# Reshaping a minibinder for an Aquimarina flavodoxin-like protein

The target is a flavodoxin-like domain-containing protein from Aquimarina.

Target sequence: MKTLIVYFSFSGNNELLAKDLAKDLEADLLQITEPKKRGMFRIMLDMLFNRFPRINELNILWNDYHHIVLVAPIWNYIIAHPMKTFIKKNKEYLTNYSFITLCSGRDTQKEKIMAQLRKLADYEPKVIIEFETRTFITPEQERKGAYKVTQEDLTRLKKVDIYHKFLETYIAKKETT

Starting binder: FDDDDAKALFDTDVESDQDLLTDDQKEIQAERKKDFAGFLKKAAKIIKDNAGAPKAKLYALLGPEVDKLAAHFFKGSVD

Co-folded model of the target and the binder:
Amino acid sequence: MKTLIVYFSFSGNNELLAKDLAKDLEADLLQITEPKKRGMFRIMLDMLFNRFPRINELNILWNDYHHIVLVAPIWNYIIAHPMKTFIKKNKEYLTNYSFITLCSGRDTQKEKIMAQLRKLADYEPKVIIEFETRTFITPEQERKGAYKVTQEDLTRLKKVDIYHKFLETYIAKKETT
Amino acid sequence: FDDDDAKALFDTDVESDQDLLTDDQKEIQAERKKDFAGFLKKAAKIIKDNAGAPKAKLYALLGPEVDKLAAHFFKGSVD
């Protein structure tokens, strides 16, 4: 049985992360897309009013997958709204999943992500992993908002213990059978 | 800032649910509403001060104010 990665990305950085993770996990990939491409202003309205934007239908064969990995950006402590729609719509099928994000990194952010998932989903994630760019991006680069993550950056970020333990727990199971 | 952004102010067909917000999210939402109100005041002044200007000039003047607003909304975002 396989892992499925379901991802959303606005500028492409979490898309690059999701594709890189798919290689490590030998996972299938599904992208959350919206019927109309939205700019930053519509996203700000989602944040003002806690909207659940419409997403295109995803035809998932849930029985093919033993673990789901959700990948999305965090916008000011908030899980990206298209991912929130996906979680809410499919909460009964999200029984064994993890949440992974490429983000700047902020104190208490993991706890706030968990609190959101508890409200949106029926089940807690097995792990929340934050790949934090604050370890190598300056505050000035962050403020410009145009930094594009490289493959080298991802390789560096993945050298964290929580990610290695995640791989051992959910991927190494193939080797014990 | 463009025509799609202007149209978004009138688009009300998307589902919302305040009961799915955490207490921390409600606090953030309240702060962002203050920021948005400030933006609206500045936008109204720009429109008044440039009455009769072409749409393209108004959008160019609004762009920096939208960027300032976005900095509050997307703090800590790299995507």
């Amino acid at each position: 049985m396989k892992t499925l990665i379901v991802y959303f990305s606005f500028s492409g950085n979490n898309e690059l992360l999701a594709k890189d993770l798919a290689k490590d996990l030998e996972a299938d990939l599904l992208q959350i897309t919206e019927p109309k491409k939205r700019g930053m202003f519509r996203i700000m309205l989602d944040m003002l009013f806690n909207r659940f934007p419409r997403i295109n239908e995803l035809n998932i064969l849930w029985n093919d997958y033993h673990h789901i990995v959700l990948v999305a950006p965090i916008w000011n402590y908030i899980i990206a709204h298209p991912m929130k729609t996906f979680i809410k719509k499919n909460k009964e099928y999200l029984t064994n999943y993890s949440f992974i994000t490429l983000c700047s990194g902020r104190d208490t952010q993991k706890e706030k992500i968990m609190a959101q998932l508890r409200k949106l989903a029926d089940y807690e994630p097995k792990v929340i992993i934050e790949f934090e760019t604050r370890t190598f991006i300056t505050p000035e680069q962050e403020r410009k908002g145009a930094y594009k993550v490289t493959q080298e950056d991802l390789t560096r970020l993945k050298k964290v213990d929580i990610y290695h333990k995640f791989l051992e727990t959910y991927i190494a199971k193939k080797e014990t059978t | 800032f463009d025509d799609d952004d202007a149209k978004a102010l009138f688009d009300t067909d998307v589902e919302s649910d305040q009961d799915l917000l955490t207490d921390d999210q409600k606090e953030i939402q309240a702060e962002r509403k203050k920021d948005f109100a400030g933006f609206l005041k500045k936008a109204a002044k720009i429109i008044k001060d440039n009455a009769g200007a072409p749409k393209a000039k108004l959008y160019a003047l609004l762009g920096p104010e939208v960027d300032k607003l976005a900095a509050h909304f997307f703090k800590g975002s790299v995507d």

The structures and binding outcomes here are all computed predictions, not measurements.

## 1. Ser16 to Val, Gln25 to Glu, Gly76 to Asn

In the starting binder, our first running best, Ser16 touches target Arg51, Gln25 hydrogen-bonds to target Gln116, and Gly76 pairs backbones with target Ser104. Carrying these changes, the binder is predicted to attach about as firmly as before.

Glu25 forms a salt bridge with target Lys84, and the binder's Asn76 hydrogen-bonds to the target's Asn76 and Arg106, but Val16 loses the Arg51 contact. Gains and losses may cancel, and the starting design stays.

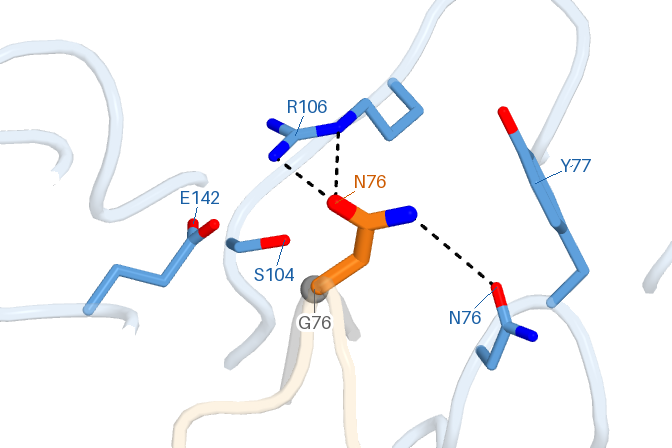
Gly76 to Asn near target Asn76, Ser104 and Arg106, with the old residue gray, the new orange and the target's residues blue. Here and below, any dashes link polar atoms that lie close in one sampled model; some don't hold up in repeat predictions, and the text doesn't count them.

## 2. Leu9 to Phe, Gln25 to Glu, Arg32 to Leu

Leu9 rests against target Phe41, Gln25 bonds to target Gln116, and Arg32 only grazes target Leu48 and Asn76. Relative to the running best, this mutant strengthens the predicted association.

Phe9 keeps the Phe41 contact, Glu25 again pairs with target Lys84, and Leu32 meets target Met47. A nonpolar leucine probably suits that methionine better than a charged arginine does, though no single change can take the credit. All three carry forward.

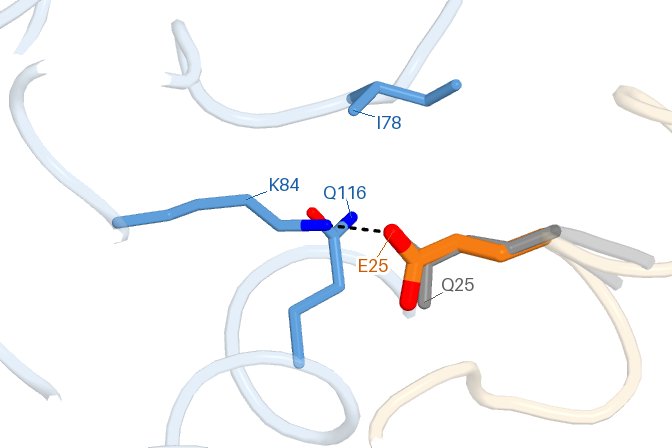
Gln25 to Glu beside target Ile78, Lys84 and Gln116.

## 3. Asp17 to His, Gln29 to Tyr, His72 to Tyr

The backbones of Asp17 and His72 bond to target Asn50 and Asn76 respectively, while Gln29 bonds to the backbone of target Leu48. With these changes included, the binder is expected to track the running best closely.

Tyr29 reaches target Met47, Asn50, Ile78 and His81, and His17 adds target Phe52 and Lys88. However, binder Glu15 loses its salt bridge to that lysine, perhaps offsetting the gains. Nothing is kept.

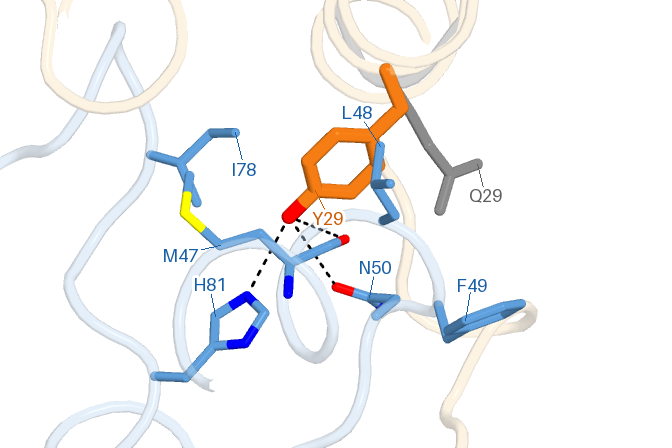
Gln29 to Tyr among target Met47, Leu48, Asn50, Ile78 and His81.

## 4. Asp35 to Leu, His72 to Tyr

Asp35, in the binder's second helix, has no lasting target contact, and His72 bonds through its backbone to target Asn76. This mutant is predicted to bind more tightly than the running best.

Neither new side chain gains a partner, so their contacts don't explain the improvement. Elsewhere, binder Phe1, Ala8 and Lys33 pick up target Phe41, Arg51 and Phe49 respectively, while salt bridges to target Arg42 disappear. Both changes carry forward.

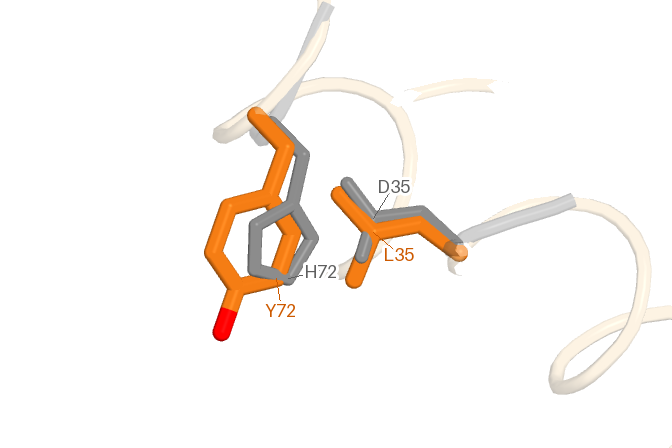
His72 to Tyr and Asp35 to Leu, with no target residue close enough to draw.

## 5. Ala8 to Asp, Gly76 to Ser, Ser77 to Gly

Ala8 contacts target Arg42 and Arg51. In the binder's tail, Gly76 bonds to target Ser104 and Glu142, and Ser77 to target Trp75. The changes make the modelled interaction neither stronger nor weaker.

Asp8 gains a salt bridge with Arg42 and Ser76 preserves the backbone bonds, but Gly77 gives up the Trp75 bond. This may be an even trade, and the running best stands.

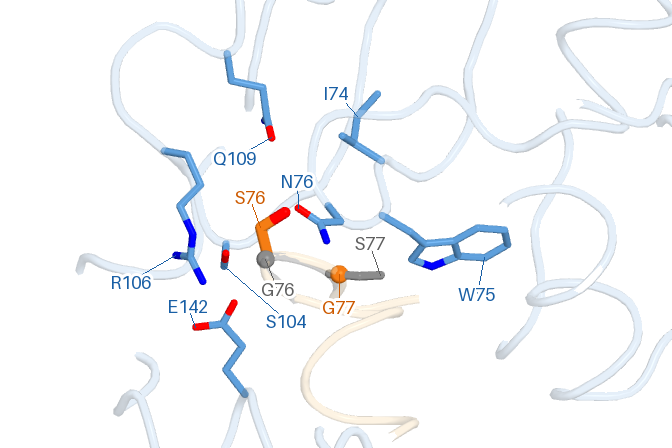
Gly76 to Ser and Ser77 to Gly near target Trp75, Ser104, Arg106 and Glu142.

## 6. Phe9 to Met, Ser16 to Val

Phe9 now lies against target Leu45, while Ser16 touches target Arg51 and bonds to the backbone of target Phe49. The mutant's predicted affinity is close to that of the running best.

Met9 keeps the Leu45 contact, suggesting that a flexible nonpolar chain can replace the ring. Val16 still touches Arg51 but has no hydroxyl for the hydrogen bond. Neither is adopted.

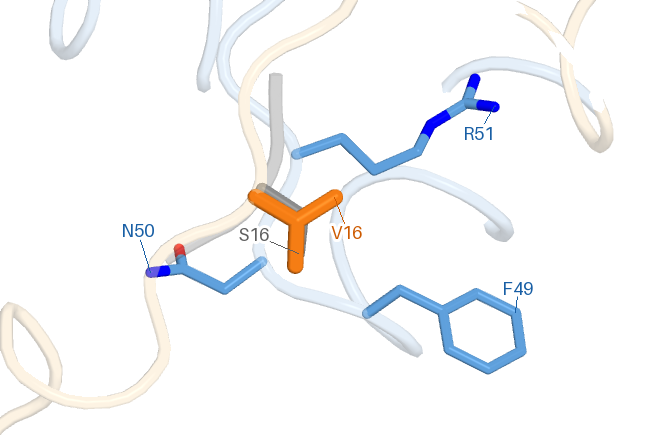
Ser16 to Val beside target Phe49, Asn50 and Arg51.

## 7. Asp5 to Val, Gly76 to Leu, Asp79 to Thr

Asp5 touches target Phe41, Gly76 bonds to target Ser104 and Glu142, and Asp79 hydrogen-bonds along the target's Ser9 to Asn14 stretch. Carrying these changes, the binder is predicted to attach less firmly.

Val5 keeps its contact, but the tail lets go. Leu76 swaps its partners for target Asn76 and Arg106, Thr79 holds nothing steadily, and binder Lys75 loses its backbone pairing with target Asn76. A bulky nonpolar leucine may dislodge the tail from this polar site, although its effect isn't isolated. The mutant is dropped.

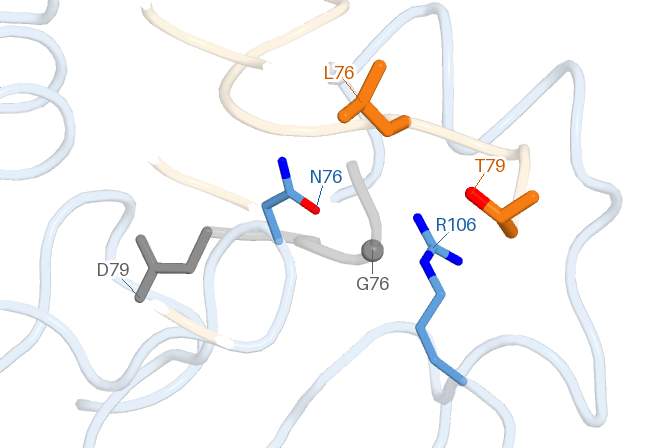
Asp79 to Thr and Gly76 to Leu, with the old binder laid onto the new pose and target Asn76 and Arg106 drawn.

## 8. Gln29 to Val, Leu69 to Ile, Asp79 to Asn

Gln29 bonds to target Leu48, Leu69 touches target Met44, and Asp79 occupies the target's Ser9 to Asn14 stretch. The changes leave the predicted association essentially unaltered.

Val29 and Ile69 keep their nonpolar neighbours, while Asn79 retains only a contact with target Phe10. The aspartate's hydrogen bonds seem to matter less than their appearance suggests. The running best stays.

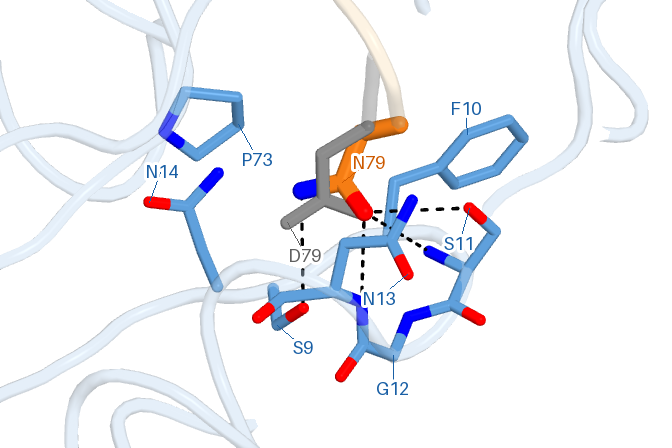
Asp79 to Asn beside target Ser9 through Asn14 and Pro73.

## 9. Gln18 to Asn, Gly76 to Asn, Ser77 to Gly

Gln18 brushes target Phe49 and Asn50, Gly76 bonds to target Ser104 and Glu142, and Ser77 to target Trp75. With these changes, the binder is expected to stay level with the running best.

Asn18 remains peripheral. Binder Asn76 keeps the Ser104 pairing and adds a bond to target Arg106, possibly compensating for the bond Gly77 loses. None carries forward.

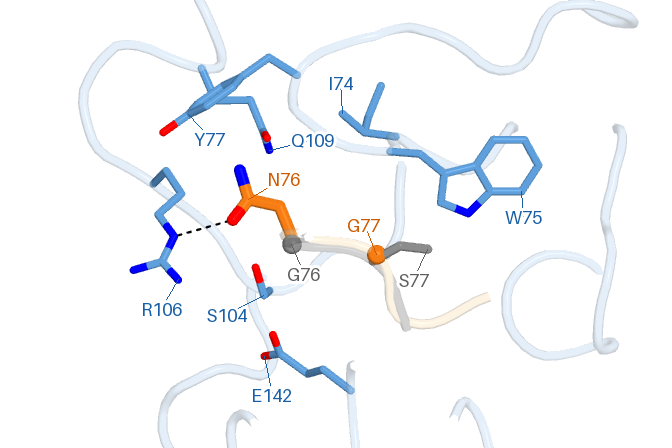
Gly76 to Asn and Ser77 to Gly near target Trp75, Ser104, Arg106 and Glu142.

## 10. Asp19 to Ser, Phe73 to Pro

Asp19 skims target Lys119, while Phe73, in the binder's third helix, nestles against target Met44, Met47 and Leu48. This mutant is predicted to bind less tightly than the running best.

Ser19 stays marginal. Pro73 keeps both methionines and gains target Ile43 and Asn76, but loses Leu48, and binder Tyr72 loses its backbone bond. Proline probably covers this greasy patch less well and may distort the helix. The mutant is discarded.

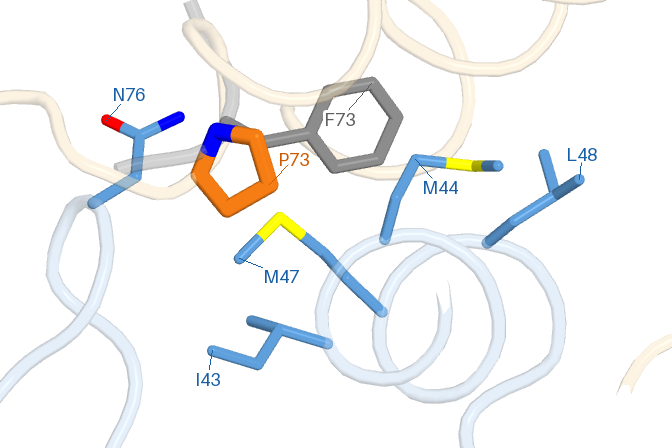
Phe73 to Pro among target Ile43, Met44, Met47, Leu48 and Asn76.

## 11. Asp4 to Tyr, Phe9 to Ile, Lys75 to Tyr

Asp4 grazes target Arg42, and Phe9 touches target Leu45. Lys75 pairs backbones with target Asn76 and sits near the like charge of target Arg106. The changes make the computed interaction neither stronger nor weaker.

Tyr75 keeps the pairing and hydrogen-bonds to Arg106, but Tyr4 and Ile9 find no stable partners. Relief from repulsion may be offset by a looser first helix. Nothing is kept.

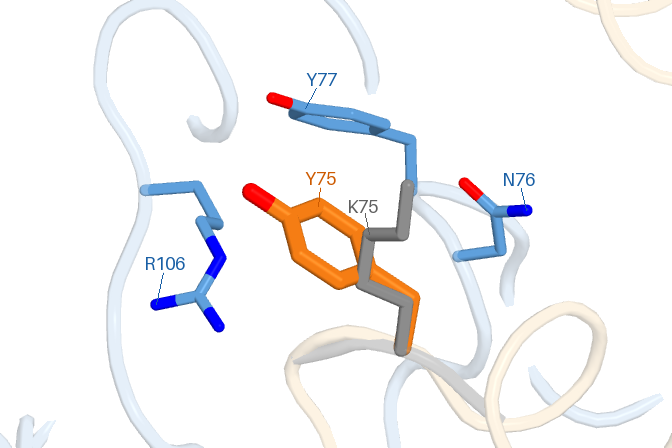
Lys75 to Tyr beside target Asn76, Tyr77 and Arg106.

## 12. Leu20 to Trp, Leu21 to Ser, Asp79 to Thr

Leu20 contacts target Phe52 and Lys88, Leu21 touches target Asn50, and Asp79 bonds along the target's Ser9 to Asn14 stretch. The mutant's affinity is estimated to be close to the running best's.

Trp20 extends to target Leu120, and Ser21 bonds to target Asn50 and Lys119. Thr79 manages only a backbone bond to target Ser11, again suggesting that the aspartate is replaceable. The running best stands.

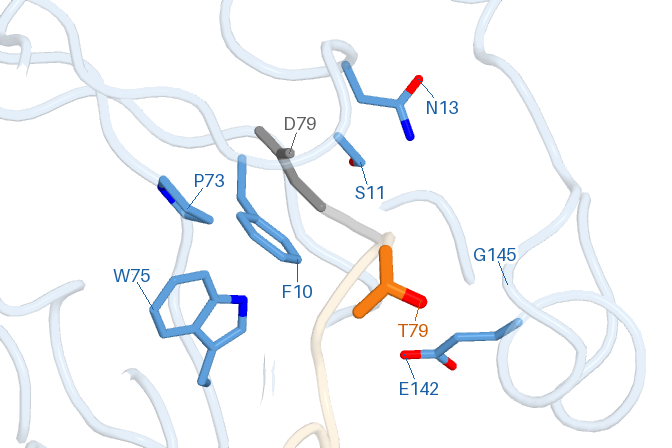
Asp79 to Thr near target Phe10, Ser11, Asn13 and Trp75.

## 13. Lys33 to Val, Phe36 to Asn

Lys33 lies along target Leu48 and Phe49, and Phe36 against target Phe41 and Leu48. Carrying both changes, the binder is predicted to attach less firmly.

Val33 scarcely reaches Leu48, and Asn36 loses Phe41. The shorter side chains, one of them polar, probably leave this hydrophobic surface poorly covered. Both are dropped.

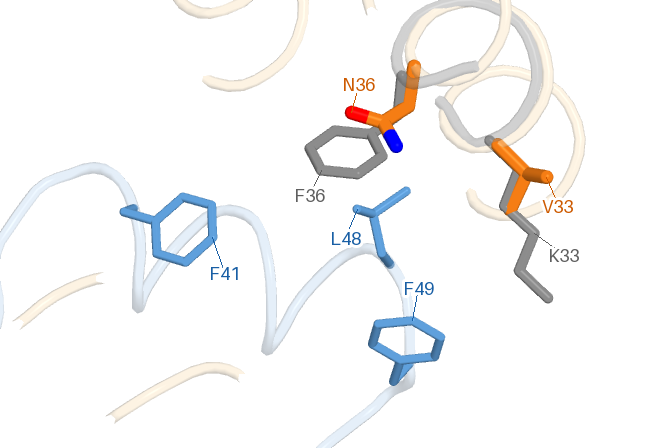
Phe36 to Asn and Lys33 to Val facing target Phe41, Leu48 and Phe49.

## 14. Phe1 to Tyr, Ser16 to Asn, Asp17 to Ser

Phe1 touches target Phe41, Ser16 contacts target Phe49 and Arg51, and Asp17 pairs backbones with target Asn50. Relative to the running best, the predicted association is about the same.

Tyr1 and Asn16 lose their contacts, while Ser17 still bonds to Asn50 and adds target Phe52. These loop positions appear tolerant, but no change is adopted.

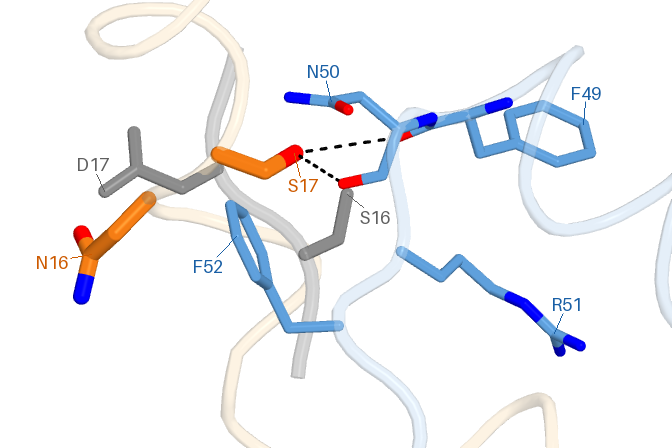
Asp17 to Ser and Ser16 to Asn beside target Phe49 through Phe52.

## 15. Lys33 to Thr, Ala70 to Gln, Phe74 to Asp

Lys33 touches target Leu48 and Phe49, Ala70 touches target Met40, and Phe74 sits among target Met40, Ile43, Met44 and Trp75. With these changes, the binder is expected to underperform the running best.

Gln70 and Asp74 contact only Met40, and Thr33 just brushes Leu48. Putting a charge in a hydrophobic pocket is a likely cost, and shortening Lys33 may add to it. The mutant is set aside.

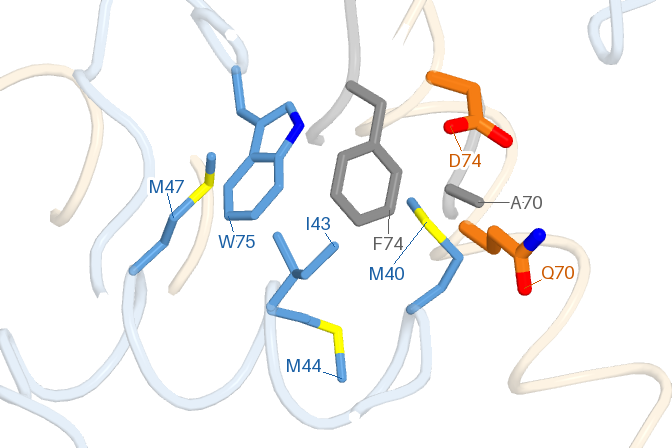
Phe74 to Asp and Ala70 to Gln among target Met40, Ile43, Met44, Met47 and Trp75.

## 16. Ala6 to Glu, Ser16 to Ala, Ala71 to Pro

Ala6 and Ala71 make no consistent target contact, while Ser16 contacts target Phe49 and Arg51. This mutant is predicted to bind more tightly than the running best.

Glu6 has no partner, Ala16 keeps Arg51, and Pro71 grazes target Arg143. Elsewhere, binder Gln18 bonds to target Phe49 and binder Val66 meets target Met44. Subtle repositioning may help, but the contacts offer no clear explanation. All three are kept.

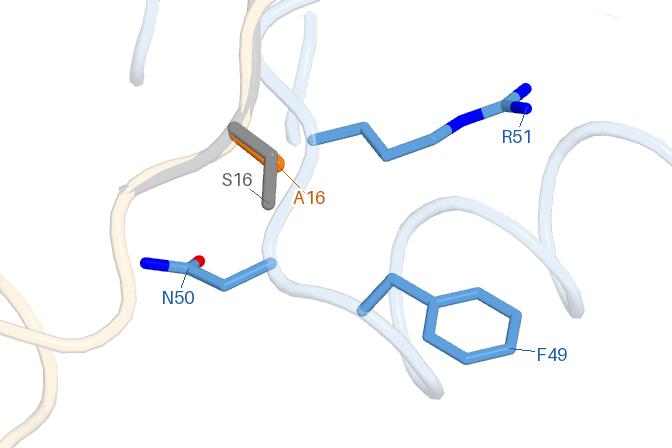
Ser16 to Ala beside target Phe49, Asn50 and Arg51.

## The overall best

Mutant 16 is predicted to bind far better than the starting design. It combines Ala6 to Glu, Leu9 to Phe, Ser16 to Ala, Gln25 to Glu, Arg32 to Leu, Asp35 to Leu, Ala71 to Pro and His72 to Tyr.

Final binder: FDDDDEKAFFDTDVEADQDLLTDDEKEIQAELKKLFAGFLKKAAKIIKDNAGAPKAKLYALLGPEVDKLAPYFFKGSVD

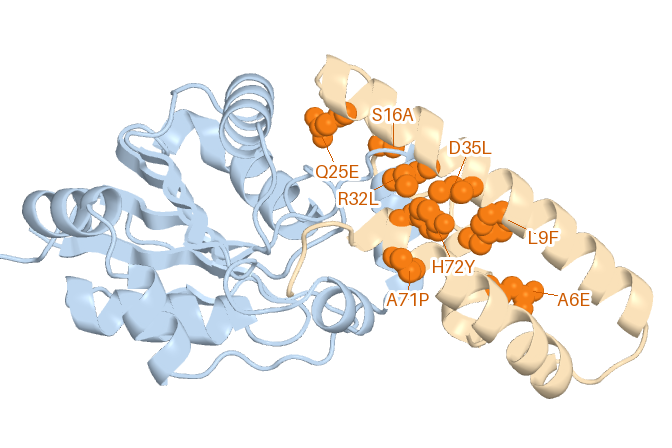
The final complex, with the target pale blue, the binder pale orange and the changed side chains as orange spheres.

## What this target wants

The predictions favor broad nonpolar coverage of the target's Met40 to Phe49 helix. Binder Phe36, Phe73 and Phe74 supply aromatic rings, supported by Phe9, Leu32 and the long side chain of Lys33. Every mutant that replaces one of those three rings or shortens Lys33 fares worse, though always with other changes alongside.

Around that core, the predictions favor complementary charges, with binder Glu15, Asp24 and Glu25 facing target Lys88, Lys112 and Lys84. They also favor backbone pairing of binder positions 75 and 76 with target Asn76 and Ser104. Glycine, serine and asparagine all appear acceptable at binder position 76, while positions 16, 17 and 79 tolerate varied side chains.

The predictions argue against asparagine at binder position 36, proline at 73, aspartate at 74 and leucine at 76. Extra hydrogen bonds at the edges often bring no predicted gain, so keep the hydrophobic patch covered and the tail seated first.